Q: A phenylalanine on one of the target's helices lies at the binding site. The target is a DUF7344 domain-containing protein from Salinigranum, or possibly one domain of it, and the binder is a nanobody.

Target: MSSHSATVDAQLPTTETGLTADELFGVITTARRRNVLSVLSRHEGSVTLASLASTLEAGDSGQWSTPSVTLHHLVLPELERTNLVNRDGDAVVLTDGGESVAAWLDAVEAS

Starting nanobody: DVQLQASGGGSVQAGGSLRLSCVASQNLPNSDIRGWYRQVPGSQRERVALILGSYTYYAGSVEGRFTISRDNAKNSIYLQMNNLKPEDSAVYYCRADGSNDYWGQGTQVTVSS

This is the structural model for those sequences.
Amino acid sequence: MSSHSATVDAQLPTTETGLTADELFGVITTARRRNVLSVLSRHEGSVTLASLASTLEAGDSGQWSTPSVTLHHLVLPELERTNLVNRDGDAVVLTDGGESVAAWLDAVEAS
Amino acid sequence: DVQLQASGGGSVQAGGSLRLSCVASQNLPNSDIRGWYRQVPGSQRERVALILGSYTYYAGSVEGRFTISRDNAKNSIYLQMNNLKPEDSAVYYCRADGSNDYWGQGTQVTVSS
């Protein structure tokens, strides 16, 4: 009987992020954080906080009631702390690690 | 609103098995993370096993002994718990985190020596 952590070929990006599996799941079990990674992965370069908030509000059927406040205080801090996004003033961008997590989420959810 | 109903807890001796069930009141998308957490009184809830699409995650303390599975036709997830130890005793909660964050009421698992 196998004790592995994956049932498909997609590998959790622990090497790319420098995070353990437990640390990664601590970050991504929150749907709002997954949504941010997904939205950012569709943009080239940085996105302003205001633009990100608008995109999340428009695309979410109830998860984002006050997206600018929620992003700034609840969602982005942990993504920044784990180096999945970088933030410089109002600009938000995926790191290489963040890109890897977003790609992995797409692959796992598609299967 | 989605309601989660957890069941299947009980008392067993060390080395025994239990199977937990969690039924959602409606179908949930595969993009939701669903799974099991557990809590001993006085401690924080700990992640036990999660399922996201086809990917499964297990806490190191349960890996190789517990298996999470999903039956979408029954809107259910399960936790098969084998080779149970006294330190597995806890209230087990199921969770679904997607558009909203839903928790079940919990089911008690007690493992005696």

What surrounds that phenylalanine?

A: All structures and effects here are computed, so experiments might show something different. Numbering runs sequentially along each chain, with no antibody scheme. The phenylalanine is the target's F25, met by the binder's framework R47 and by L50, Y55 and Y57 of CDR2. The site also includes the target's hydrophobic W104 and V108, acidic D22 and basic R34.

Q: What does Y58E do to the binder?

A: The predicted effect is positive, and the change is carried forward. Neither tyrosine nor glutamate at this CDR2 position keeps steady contact with the target. The binder's S31 newly rests against the target's E109, so any benefit seems indirect.

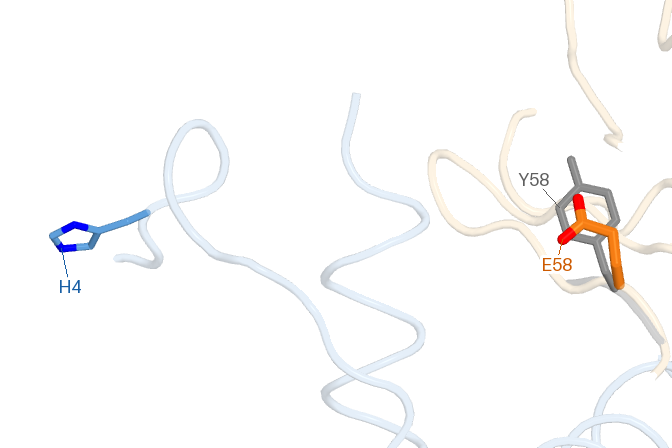
Y58E is shown near the target's H4, with the old side chain gray, the new one orange and target residues blue. Here and below, any dashes link polar atoms that lie close in one sampled model; the description keeps to bonds found in a majority of the models.

Q: And I33L/L52I/Y57W on top of that?

A: Together they have a positive predicted effect, giving the best design so far. In CDR1, L33 keeps the target's T29 but gives up R34. I52 moves from the target's W104 and V108 to R34, while W57 still covers A21 and F25 but drops the tyrosine's hydrogen bond to D22. New hydrogen bonds join the binder's S54, R95 and S99 to the target's V108, T29 and Q63, respectively. No single change can take the credit.

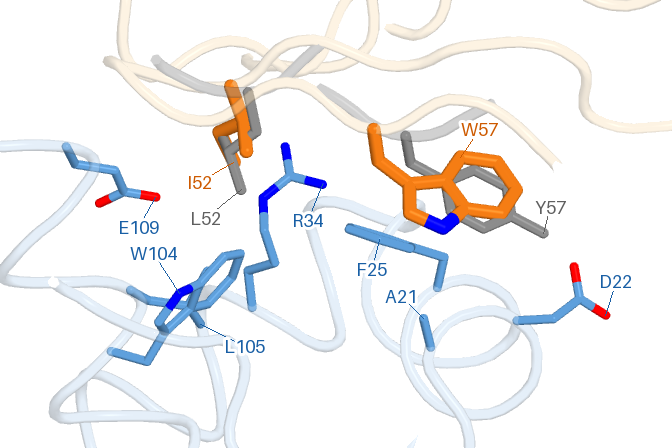
L52I and Y57W appear with the target's A21, D22, F25, R34 and W104.

Q: How does I52S/S54R fare?

A: Its predicted effect is strongly negative, and the binder has no reliable placement. In the best design so far, I52 lies against the target's R34, and S54 hydrogen-bonds to V108 and S111. Serine may offer too little nonpolar surface at 52, or arginine may crowd 54.

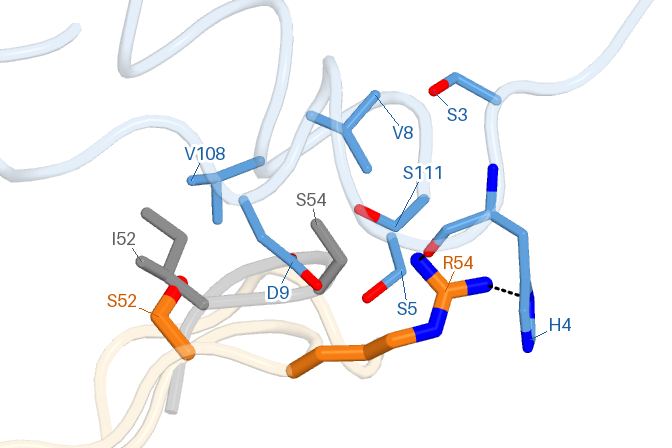
S54R and I52S are drawn with target residues including V108 and S111.

Q: What about I52E/Y55I/R95N?

A: The prediction is heavily negative, with no dependable binding geometry. The changes replace the isoleucine at the target's R34, the ring covering F25, W104 and V108, and the CDR3 arginine bonded to T29's backbone. Asparagine is probably too short for that bond, though any of the changes could be responsible.

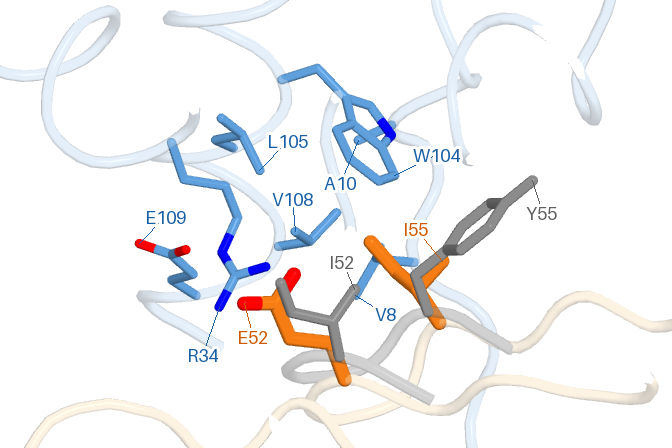
Y55I and I52E, with the variant laid onto the earlier design's pose, appear beside the target's R34, W104 and V108.

Q: What comes of Y55L/G98W?

A: A large negative effect is predicted. L55 keeps the target's F25 and W104 and trades V108 for L12. In CDR3, W98 only grazes the target's A31, R34 and Q63, as glycine does, so its bulk adds little. The binder's W57 gains a hydrogen bond to the target's D22, while R47 loses both D22 and F25.

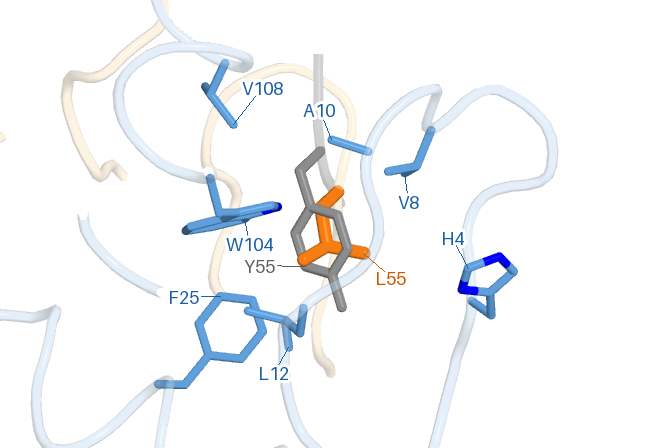
Y55L is shown with the target's L12, F25, W104 and V108.

Q: Does S99Q matter?

A: The predicted effect is neutral, so serine stays. This CDR3 position loses its backbone hydrogen bond to the target's Q63, and glutamine merely brushes D60 and Q63. The binder's D97 gains contact with the target's T30, which may compensate.

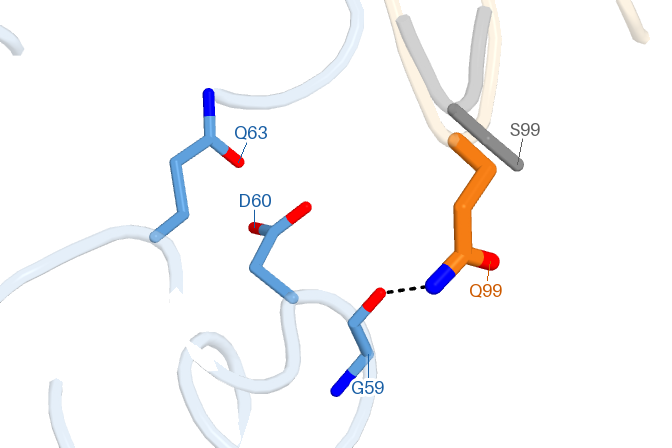
S99Q is drawn near the target's G59, D60 and Q63.

Q: How about G53L/Y55M/D97T?

A: This comes out strongly negative in the prediction, and the binder's position is uncertain. Leucine adds bulk where glycine skims the target's V108 and E109, and methionine replaces the ring over F25, W104 and V108. D97 normally hydrogen-bonds to the target's A31 and R34 and forms a salt bridge with R34, which uncharged threonine cannot do.

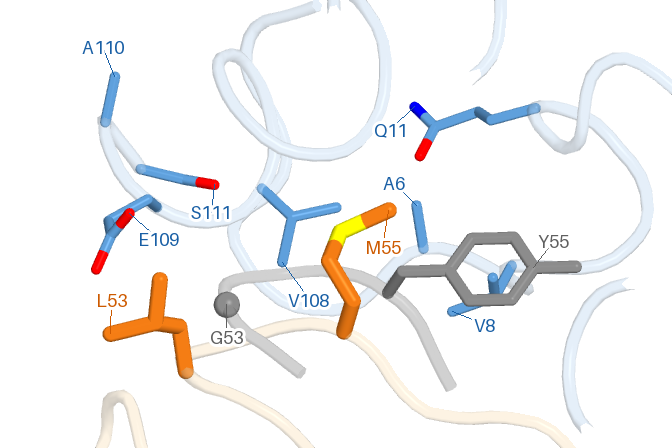
Y55M and G53L appear with the target's V108, E109 and S111.

Q: And G98F alone?

A: Negative, by the prediction. Like glycine, phenylalanine makes only glancing contact with the target's A31 and Q63. The binder's S31 gains a hydrogen bond to the target's R34, but R95 loses its bond to T29, and D97 its bonds to A31 and R34. Glycine may permit a loop shape that positions these neighbors.

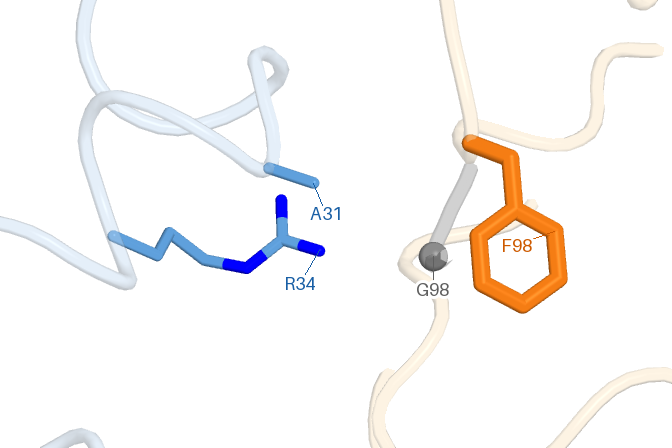
G98F is shown beside the target's A31 and R34.

Q: What happens with L50W/G53I/S99D?

A: The predicted effect is sharply negative. W50 meets the target's F25 just as leucine does, I53 presses against V108 and E109, and D99 swaps the bond to Q63 for a salt bridge with the target's R32. The binder shifts, reaching the target's H4 and A6, while its S31, S54 and D97 lose their links to the target's E109, V108 and A31, respectively. The added bulk may displace it.

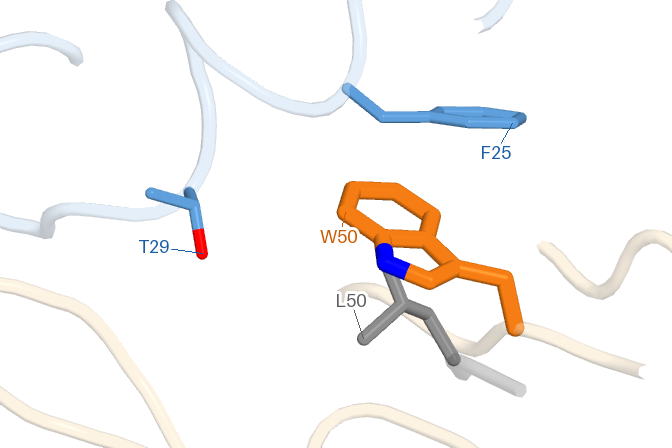
L50W is drawn with the target's F25 and T29.

Q: Where does I52Y/G53A/D97E lead?

A: To a negative predicted effect. Y52 extends beyond the target's R34 to W104, L105, V108 and E109, hydrogen-bonding to the last, and A53 settles against V108. E97 contacts the target's T29 and T30 but lacks aspartate's salt bridge to R34 and bond to A31. The binder's S54 and R95 also lose their bonds to the target's V108 and T29. Broader packing apparently fails to repay these polar losses.

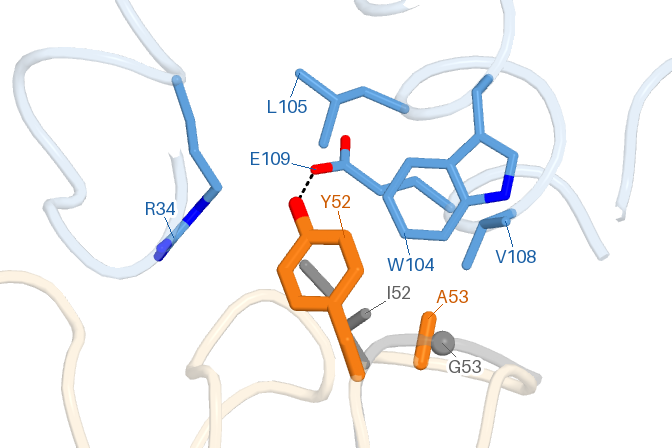
I52Y and G53A appear with the target's R34, W104, L105, V108 and E109.

Q: What does S31G do?

A: Essentially no change is predicted, and serine is kept. Serine rests against the target's E109, whereas glycine only skims it and R34. The binder's I52 gains the target's F25 and V108, and W57 bonds to D22, while R47 lets go of D22 and F25. That suggests R47's salt bridge with D22 is replaceable.

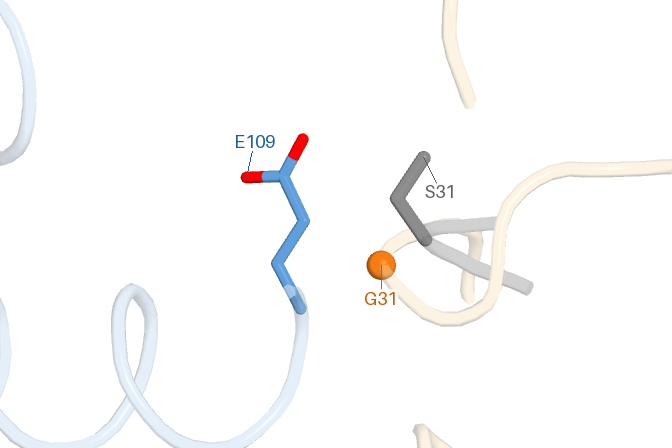
S31G is shown next to the target's E109.

Q: And W57Y/D97P?

A: For this pair the predicted effect is negative. The restored tyrosine covers the target's A21 and F25 as tryptophan does. Proline touches T29 but, lacking both charge and a backbone NH, makes none of aspartate's bonds to A31 and R34. The binder's R95 and S99 lose their hydrogen bonds too, so proline is the likelier cause.

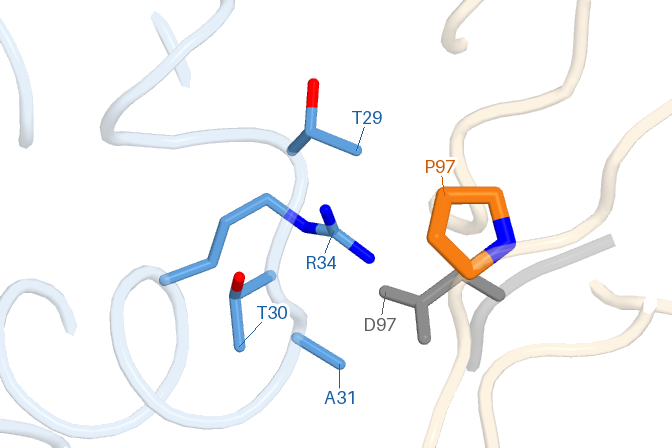
D97P is drawn with the target's T29, T30, A31 and R34.

Q: What about D32Y/Y55E?

A: The predicted effect is positive, making this the best design so far. The binder's position 32 has no lasting target contact before or after. E55 gives up the target's V108 but keeps F25 and W104, and both touches L12 and hydrogen-bonds to its backbone. Glutamate's methylenes can plausibly lie against the rings while its tip accepts that bond. The binder's S31 now hydrogen-bonds to the target's E109, I52 reaches F25, and R47 leaves D22 and F25 for T29. Neither change is tested alone.

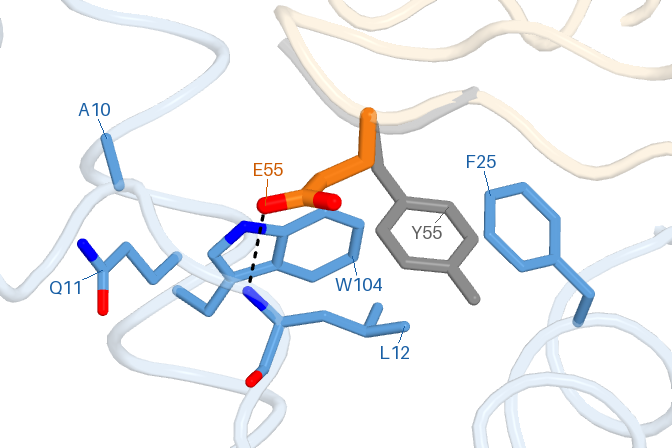
Y55E, with the old binder laid onto the new pose, appears with the target's L12, F25 and W104.

Q: From there, how does L33D/S99H fare?

A: The prediction is strongly negative, with no trustworthy arrangement of the complex. L33 sits loosely by the target's I28, T29 and R34, and S99's backbone bonds to Q63. Since glutamine is tolerated at 99, the charge at 33 is the likelier problem, though histidine could contribute.

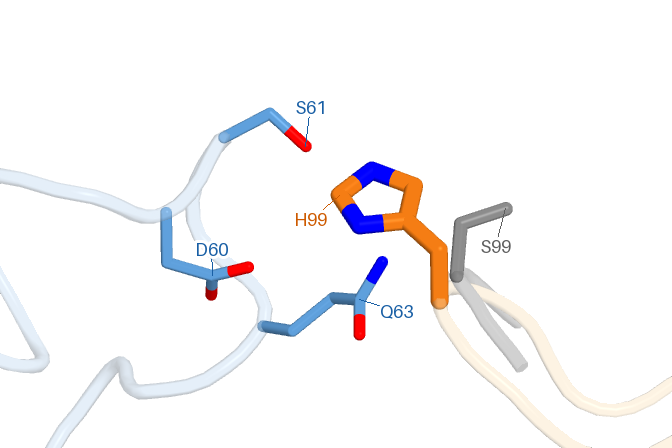
S99H, with the variant laid onto the earlier design's pose, is shown by the target's D60, S61 and Q63.

Q: And L33V/I52E?

A: A large negative effect is predicted, and the binder cannot be placed with confidence. Valine shortens a side chain already only lightly touching the target. I52 now lies against the target's F25 and W104, where a carboxylate would probably be costly to bury without a partner.

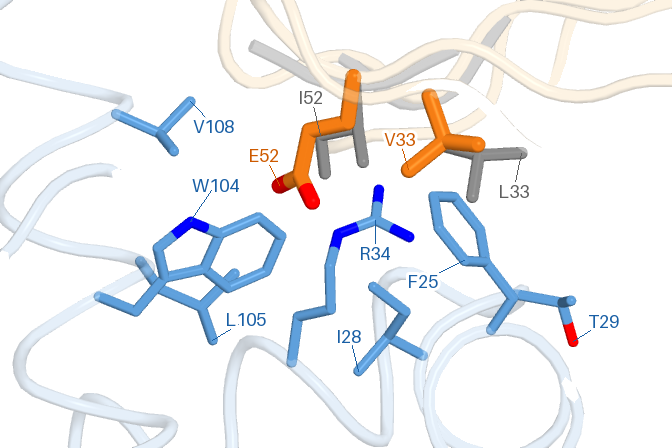
I52E and L33V, with the variant laid onto the earlier design's pose, appear with the target's F25, T29, R34 and W104.

Q: What does L33Y/S54Y/R95N give?

A: Its predicted effect is severely negative, with no credible docked position. Large rings replace L33, near the target's I28, T29 and R34, and S54, which now just grazes A10. Asparagine replaces the arginine bonded to T29's backbone. Crowding or lost reach could each explain the result.

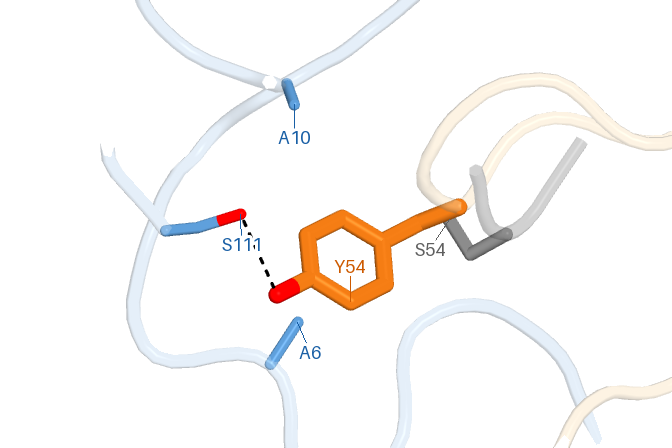
S54Y is drawn with the target's A6, A10 and S111.

Q: How about L50F/G98D?

A: The prediction is markedly negative. F50 meets the target's F25 as leucine does, while D98 loses even glycine's faint contact with A31 and R34. The binder's L33 and R47 gain contacts with the target's F25 and T29, but its S31, R95 and D97 lose their hydrogen bonds to the target's E109, T29 and A31, respectively. The CDR3 losses resemble those with G98F, pointing to the missing glycine.

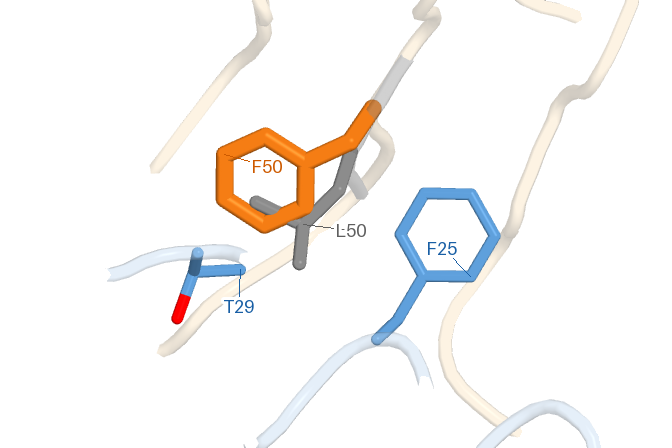
L50F is shown with the target's F25 and T29.

Q: Which design is best overall?

A: The one carrying D32Y/I33L/L52I/Y55E/Y57W/Y58E. Its predicted effect relative to the start is strongly positive, and its interface is modelled with confidence.

Final nanobody: DVQLQASGGGSVQAGGSLRLSCVASQNLPNSYLRGWYRQVPGSQRERVALIIGSETWEAGSVEGRFTISRDNAKNSIYLQMNNLKPEDSAVYYCRADGSNDYWGQGTQVTVSS

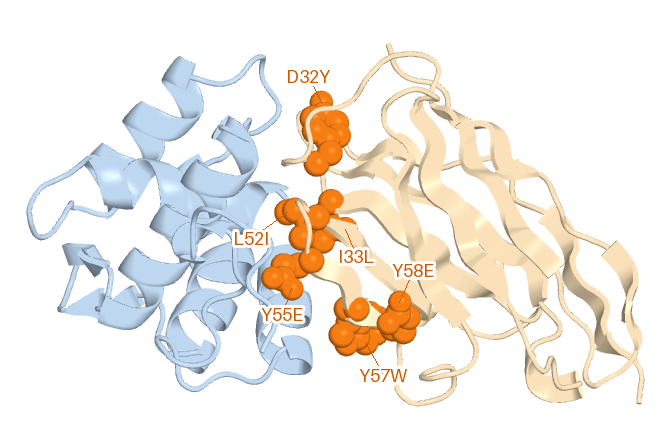
The whole final complex is shown with the target pale blue, the binder pale orange and side chains differing from the start as orange spheres.

Q: What does this target want from a binder?

A: The predictions favor covering the target's F25 and W104 with CDR2: medium-sized aliphatic residues at 50 and 52, glutamate at 55 reaching L12's backbone, and tryptophan at 57 over F25 and hydrogen-bonded to D22. They also favor precisely placed polar groups in CDR3, with R95 reaching the target's T29 backbone and D97 engaging A31 and R34, beside a glycine at 98. The binder's 31 and 99 tolerate some change, and the salt bridge from R47 appears dispensable.

The predictions disfavor replacing the binder's R95, D97 or G98, adding bulk at 50, 53 or 54, and putting polar residues at 52 or charge at 33. Of these, only the glycine is tested alone, so the rest are inferences from combined changes.